# Varying a minibinder against a Tsi6 family immunity protein

The target was a Tsi6 family immunity protein from Weeksellaceae.

Target sequence: MNYKEVTTQKEYKNLLNELSVESKNFADKYPQVSIYKSIYNQINDIKNAISNNIRLSENEIYERYSIGAIAIKNFDCDQEIFGRKLQDVFGGLFEYWDMPEK

Starting minibinder: SLELEIALLLKKYSVSEEKFAFATNNDIVLAETDDNGEAKPVKEYPLKDIKGVSHKEEGDEAHVKFTMKDGSSFTLIFDEDGKYELRQ

Modelled complex:
């Protein structure tokens, strides 16, 4: 996974903000494609968990978030930055609280 | 590549949660966070229309200038907090 590109909590939060913008744009442009709204809602749910200092266990992350699976199933993550960002946000959540702030 | 250079420059200087810029496969996106904390796009520039990028640091600011294939240009000026201001 491209965890190297997200090595700090600041970078992780920035990535969440980027994905929030992109997923909302996709959901608005393609309302018939339900995965975009699902991604948008999950990204915002992660943002809320972090801002409220909710430290999810590994099992809770897998149960709560499907964005990693959505990325693999629906995007060519070698070619599509959006899919790569989804993988990085999902993978990075497991390490978020161990990342340096900056 | 030009696209990689753009993405790296934006990642380096655009560090504000309030006003930030980033690259997608197809665009440079300028975004802002509203009063409810929701990040929203303000402006998009197609990467295919960009001819080049340059940057310089002046005092506490970073100036990232994009030259367009049509001869126009725009500059993102990032302050010490990493918030952009657009100069056209």
């Amino acid at each position: 996974m491209n965890y190297k590109e997200v090595t700090t909590q600041k970078e992780y939060k920035n990535l969440l903000n980027e994905l929030s913008v992109e997923s909302k744009n996709f959901a608005d442009k393609y309302p018939q494609v339900s995965i975009y709204k699902s991604i948008y809602n999950q990204i915002n749910d992660i943002k809320n968990a972090i801002s409220n200092n909710i430290r999810l266990s590994e099992n809770e992350i897998y149960e709560r978030y499907s964005i990693g699976a959505i990325a693999i199933k629906n995007f060519d993550c070698d070619q599509e930055i959006f899919g790569r960002k989804l993988q990085d946000v999902f993978g990075g959540l497991f390490e978020y609280w161990d990342m340096p702030e900056k | 590549s030009l696209e990689l250079e753009i993405a790296l420059l934006l990642k380096k200087y655009s560090v504000s949660e309030e006003k930030f810029a980033f690259a997608t496969n197809n665009d440079i996106v300028l975004a802002e966070t509203d009063d409810n904390g929701e990040a929203k796009p303000v402006k998009e520039y197609p990467l295919k229309d960009i001819k080049g990028v340059s940057h310089k640091e002046e005092g506490d600011e970073a100036h990232v200038k994009f030259t367009m294939k049509d001869g126009s240009s725009f500059t993102l000026i990032f302050d010490e907090d990493g918030k952009y201001e657009l100069r056209q």

All structures and outcomes described here were predicted by computation, and none was measured in an assay.

## The binder's strands and their surroundings

The first variant combined Lys40Glu and Glu44Ala, and it was predicted to bind worse than its parent, the starting design. Both positions lay on the binder's third strand. Lys40 had only grazed target Val21, whereas glutamate there formed a salt bridge with target Lys24. Alanine at 44, however, gave up a hydrogen bond to target Asn25 and made no lasting contact. That loss may have outweighed the new charge pair, though neither substitution was tested alone.

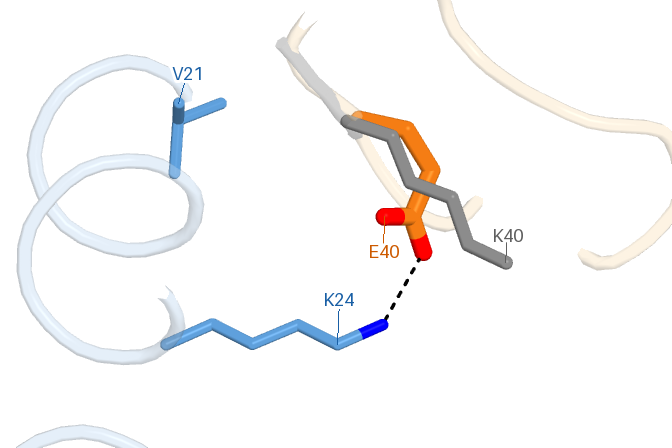
Lys40Glu beside target Val21 and Lys24, with the old side chain in gray, the new one in orange and target residues in blue. Throughout, dashed lines are the polar contacts of just the one model drawn; the text counts only contacts that most of the models share.

Phe22Val, on the binder's first strand, was expected to make a much weaker binder. The phenylalanine had rested against target Glu18, Val21 and Glu22, and with valine the complex could no longer be modelled reliably. A broad ring can cover both a valine and the carbon stems of neighboring glutamates. The short, branched replacement probably could not span that surface.

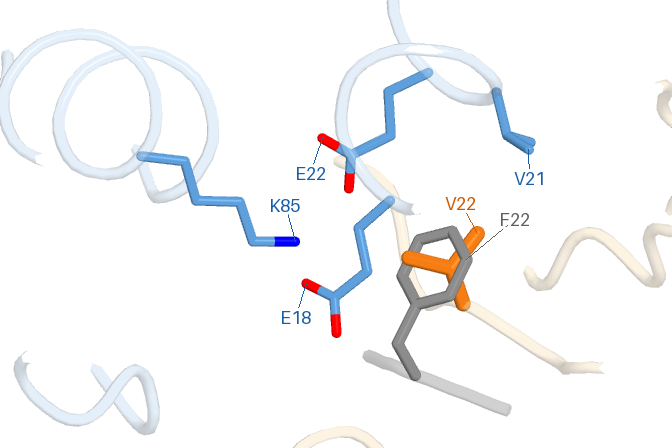
Phe22Val with target Glu18, Val21, Glu22 and Lys85.

With Ala39Arg, the design was predicted to bind far worse. This third-strand alanine had made light contact with target Asn17, Ser20 and Val21, and the arginine variant had no dependable docking position. A methyl group already within reach of the target suggests a tight space, which a long, charged side chain may have overfilled.

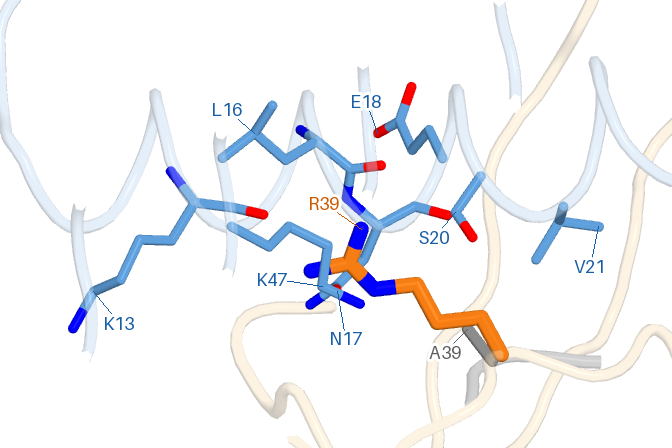
Ala39Arg laid onto the parent's pose, with target Lys13, Leu16, Asn17, Glu18, Ser20, Val21 and Lys47.

Pairing Lys11Ser with Phe20Ile gave what was expected to be a much weaker binder. Lys11, in the binder's first helix, had no regular partner on the target, while Phe20 on the first strand lay against target Asn17 and Val21. The variant could not be placed with confidence. Isoleucine kept the hydrophobicity but lacked the flat ring, making it the likelier culprit, although Lys11Ser could have contributed.

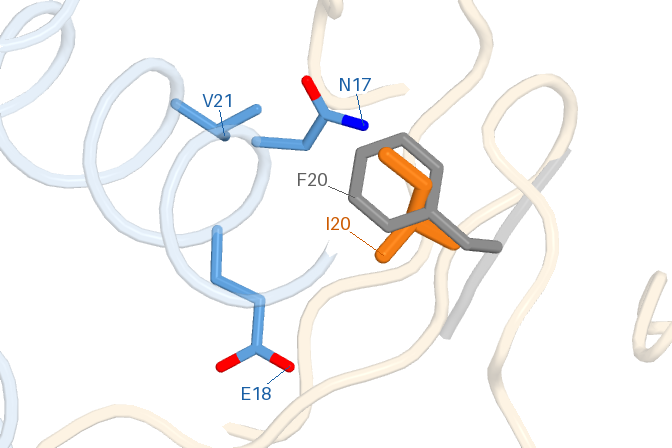
Phe20Ile with target Asn17, Glu18 and Val21.

Glu17Leu together with Phe20Tyr was also predicted to bind far worse. The binder's Glu17, in a loop, had brushed target Lys13, Asn14 and Asn17, and no trustworthy complex emerged after the change. Tyrosine preserved the ring at 20 but added a hydroxyl that may have lacked room or a partner. Leucine also removed a negative charge near a target lysine, so either substitution could have been responsible.

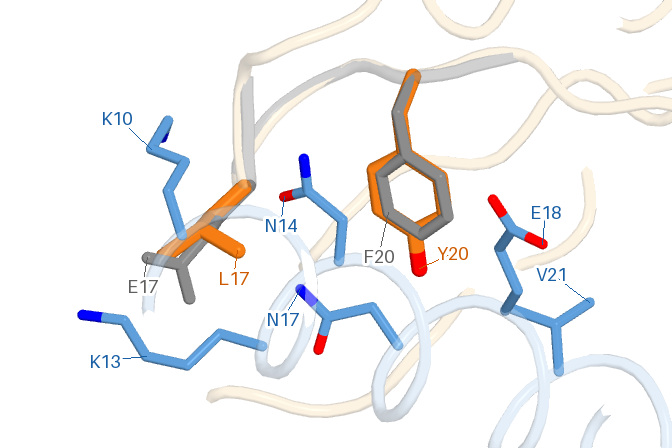
Glu17Leu and Phe20Tyr laid onto the parent's pose, with target Lys10, Lys13, Asn14, Asn17, Glu18 and Val21.

## Polar contacts around the sheet

The variant carrying Asn25Trp and Glu38Leu was expected to be a far weaker binder. The binder's loop residue Asn25 had hydrogen-bonded to the backbone of target Gln79 and Ile81, also nestling against the latter. Glu38, on the third strand, had hydrogen-bonded to target Tyr40. The new arrangement was too uncertain to interpret, but leucine cannot make a side-chain hydrogen bond, and tryptophan was probably too bulky for asparagine's close approach to the backbone.

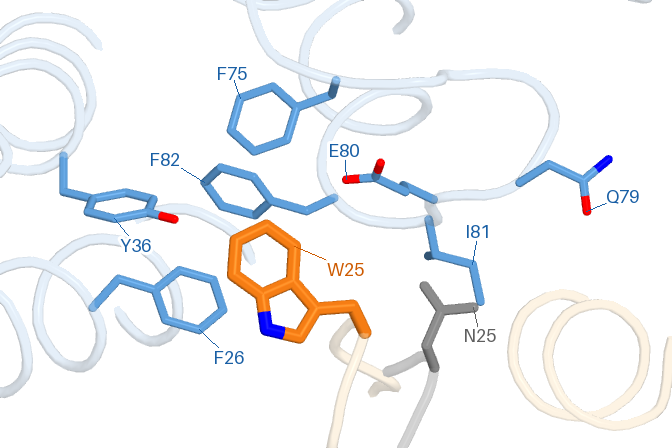
Asn25Trp with target Phe26, Tyr36, Phe75, Gln79, Glu80, Ile81 and Phe82.

Ser14Leu with Glu44His was predicted to bind worse. In the parent, loop residue Ser14 had skimmed target Asn14, and Glu44 had bonded to target Asn25. The variant docked differently, with Leu14 against target Ile72. His44 hydrogen-bonded to target Glu58, made a backbone hydrogen bond with Tyr62, and leaned on Tyr62 and Phe94. These contacts belonged to another binding arrangement, so they could not be counted as additions to the original interface.

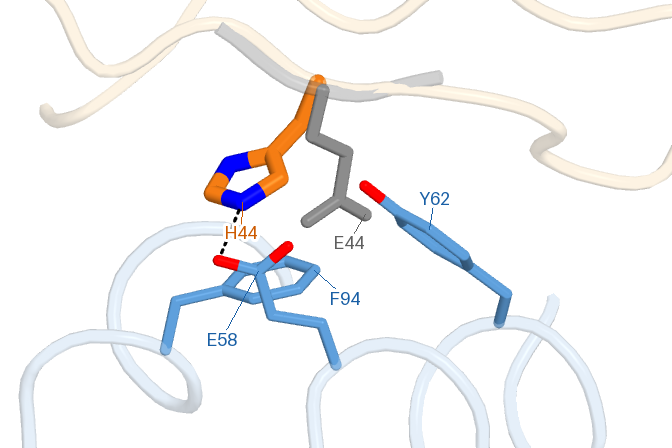
Glu44His with target Glu58, Tyr62 and Phe94, with the old binder laid onto the new pose.

## The first helix and the sheet face

Leu4Ser was predicted to bind better, and this variant became the parent. Leucine in the binder's first helix had made no consistent target contact, whereas serine settled against target Asn2. A small polar residue may have suited this spot beside the target's N-terminus better than a greasy one. The substitution came alone and so earned the credit, though such a modest contact only partly explained the gain.

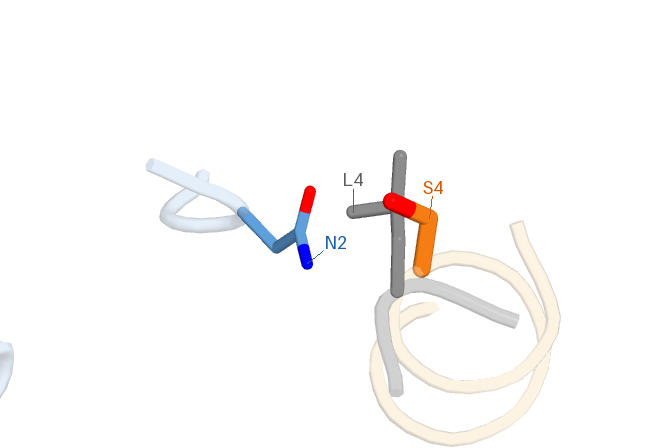
Leu4Ser beside target Asn2.

Adding Glu3Asp and Glu38Ser to the new parent was expected to yield a much weaker binder. Glu3, in the first helix, had only a glancing contact with target Asn2, while Glu38 had supplied the hydrogen bond to target Tyr40. The model found no convincing placement for the variant. Aspartate kept the charge at 3, but serine lost both charge and reach at 38, which seemed the more serious change.

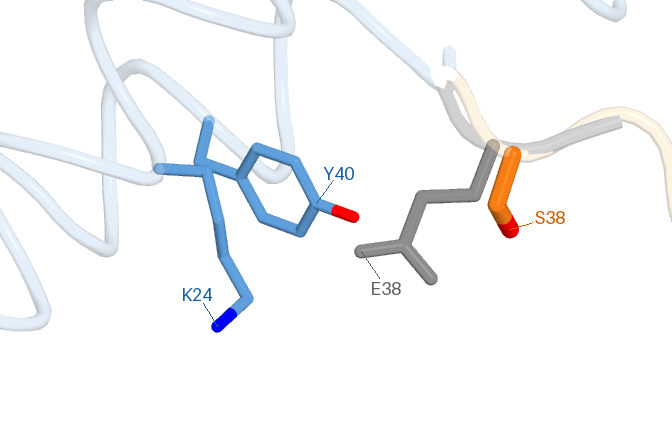
Glu38Ser with target Lys24 and Tyr40.

Phe22Tyr plus Glu38Asn was predicted to bind far worse than the parent. Phe22 had covered target Glu18, Val21 and Glu22, and Glu38 had reached target Tyr40, but the variant's docking was unreliable. The added hydroxyl may have fitted poorly, and asparagine was shorter than glutamate and neutral. Every replacement of Glu38 had now accompanied a large predicted loss, though always alongside another substitution.

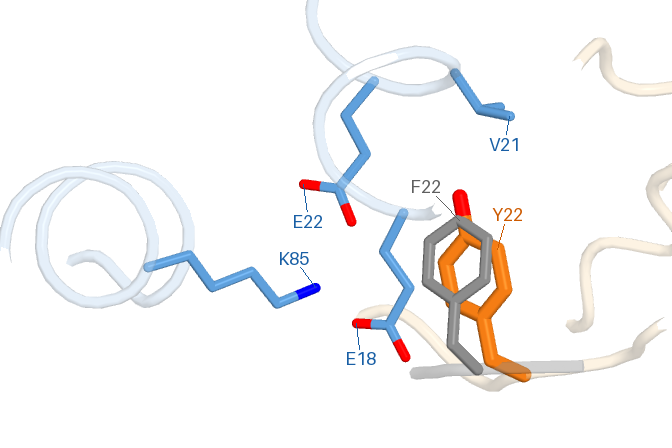
Phe22Tyr with target Glu18, Val21, Glu22 and Lys85.

A design with Ser16Asn and Ala39Pro was expected to be a weaker binder. Loop position 16 stayed clear of the target with either residue. At 39, proline pressed against target Asn17, Ser20 and Val21, where alanine had just reached Asn17 and Val21. The closer packing did not explain the loss. Proline lacks a backbone NH and restricts strand geometry, so it may have strained a position that, judging also by arginine, suited a small, simple residue.

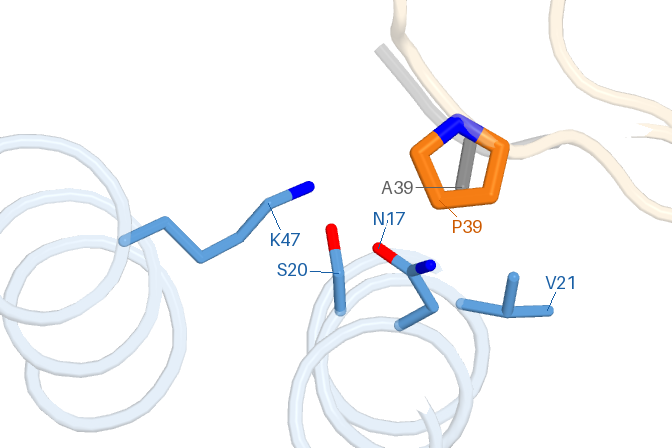
Ala39Pro with target Asn17, Ser20, Val21 and Lys47.

## The loops flanking the first strand

Glu17Leu returned with Phe22Ile, and the pair was predicted to bind far worse. The binder shifted. Leu17 lay against target Lys13, Leu16, Lys47 and Ile50, replacing glutamate's faint contacts with Lys13, Asn14 and Asn17. Ile22 touched target Asn17, Glu18 and Val21 but lost phenylalanine's contact with Glu22.

Binder Lys11, Ser16 and Thr33 gained contacts too. Meanwhile, binder Val15 lost its backbone hydrogen bond with target Lys10, binder Thr24 left target Glu22, and binder Asn25 lost its bond to the target's Gln79 backbone. The new hydrophobic packing apparently did not repay these losses.

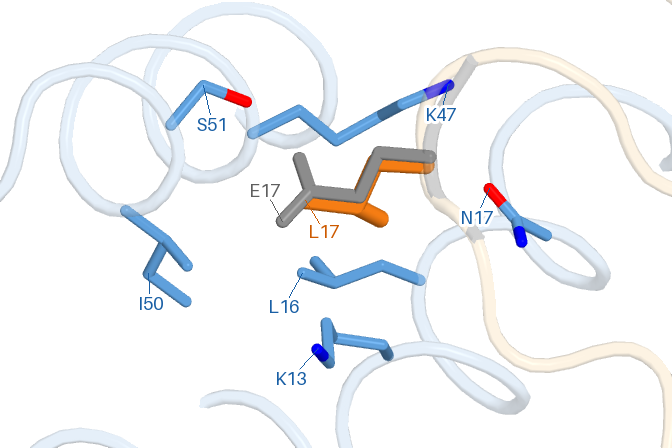
Glu17Leu with target Lys13, Leu16, Asn17, Lys47, Ile50 and Ser51, with the old binder laid onto the new pose.

Val15Gly combined with Pro41Ala was expected to be a stronger binder and took over as the parent. In the loop, glycine gave up valine's packing against target Lys10 but retained the backbone hydrogen bond to it. On the third strand, proline had sat against target Val21, whereas alanine only brushed Val21 and Asn25 of the target. The contacts alone did not account for the improvement. Either substitution might have let the backbone settle more comfortably.

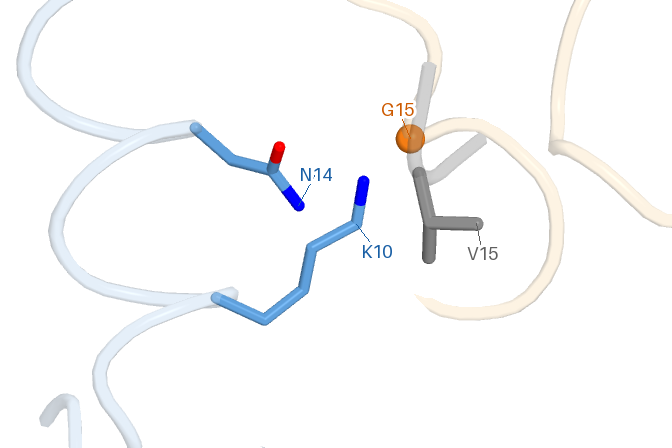
Val15Gly with target Lys10 and Asn14.

The variant with Asn25Asp and Lys40Ser was predicted to bind better, and both substitutions were carried forward. The binder's Asn25 had bonded to the backbone of target Gln79 and Ile81. Aspartate instead bonded to the backbone of Ile81 and Phe82, and its packing extended from Ile81 to Glu80. A carboxylate is well suited to accepting hydrogen bonds from consecutive backbone NH groups.

Ser40 lightly touched target Val21 and Lys24, where lysine had grazed only Val21. Removing a positive charge near Lys24 may also have helped, so the gain could not be assigned to one position.

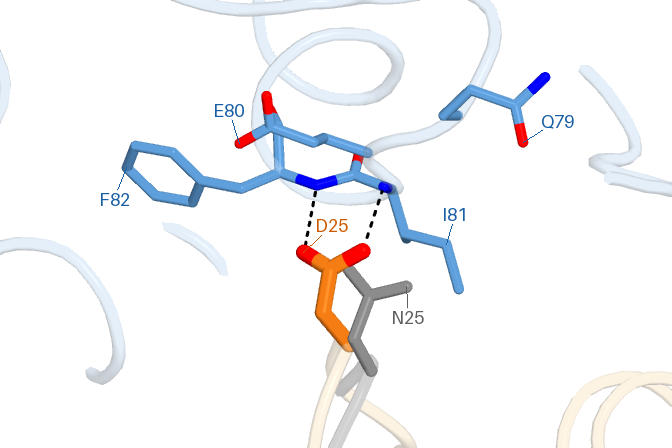
Asn25Asp with target Gln79, Glu80, Ile81 and Phe82.

## The rim and the second strand

Leu8Glu with Asp81Asn was predicted to bind about as well as the parent and was not retained. In the binder's first helix, glutamate turned leucine's slight contact with target Lys4 into a salt bridge. The binder's loop position 81 had no stable target contact before or after. Exposed salt bridges compete with water and often add little, which may have been the case here.

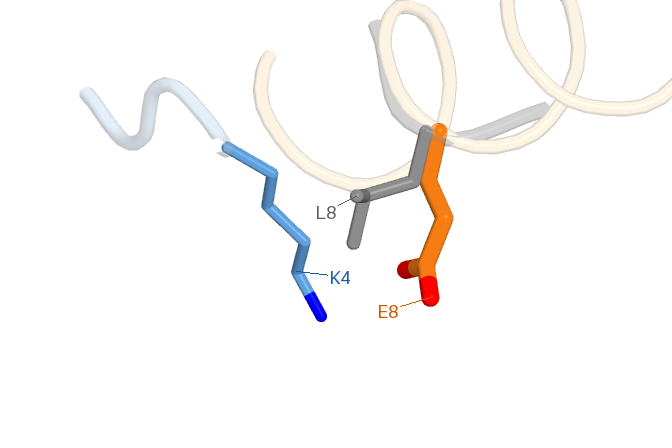
Leu8Glu beside target Lys4.

Ser14Asn and Ala31Ile together were expected to make a far weaker binder. The binder's loop position 14 lost its faint contact with target Asn14. On the second strand, isoleucine pressed onto target Val21, which alanine had scarcely reached. Binder Phe20 and Phe22 both lost their contact with Val21, and binder Glu38 lost a salt bridge it had been making with target Lys24.

There were gains, linking binder Ser4 to target Asn2 by a hydrogen bond, binder Glu17 to target Lys13 by a salt bridge, and binder Phe20 to target Asn14 by packing. Still, the larger isoleucine seemed to have wedged the rings away from Val21.

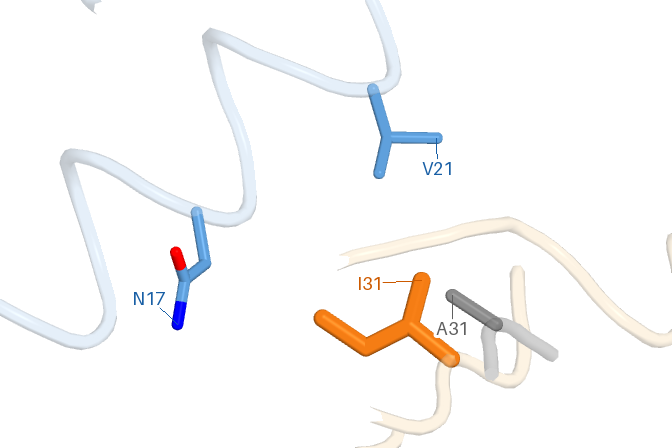
Ala31Ile with target Asn17 and Val21.

## The interface as a whole

The best design carried Leu4Ser, Val15Gly, Asn25Asp, Lys40Ser and Pro41Ala. It was predicted to bind far better than the starting design, and its interface was modelled with confidence.

Final sequence: SLESEIALLLKKYSGSEEKFAFATDNDIVLAETDDNGEASAVKEYPLKDIKGVSHKEEGDEAHVKFTMKDGSSFTLIFDEDGKYELRQ

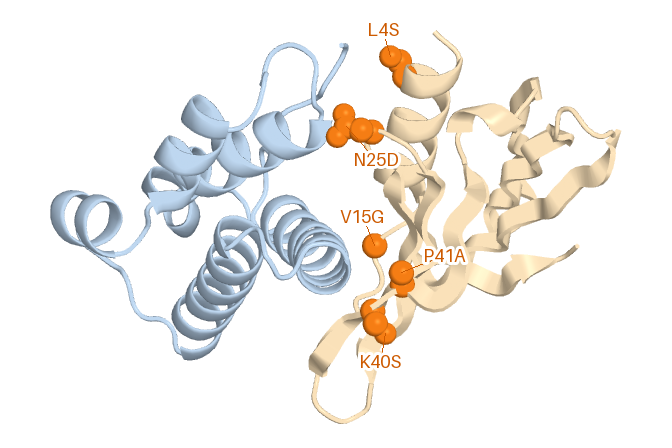
The final complex, with the target in pale blue, the binder in pale orange and side chains that differ from the start as orange spheres.

The predictions favored phenylalanine at binder positions 20 and 22, covering target Val21 and its helical neighbors, with Thr24 against target Glu22. Around that core they favored aspartate at 25 for the backbone of target Ile81 and Phe82, glutamate at 38 for target Lys24 and Tyr40, and glutamate at 44 for target Asn25. Binder Gly15, Ala23 and Ala39 added backbone hydrogen bonds with target Lys10, Lys85 and Lys24, respectively, and binder Lys11 bonded to the backbone of target Lys4 and Glu5.

Small side chains were favored elsewhere on the binder: serine at 4 and 40, glycine at 15, and alanine at 31, 39 and 41. Much of this evidence came from paired substitutions, leaving the results at 4, 22 and 39 as the clearest. The predictions argued against replacing either phenylalanine, shortening or neutralizing Glu38, putting a bulky residue at 25, or crowding target Val21 from positions 31 and 39.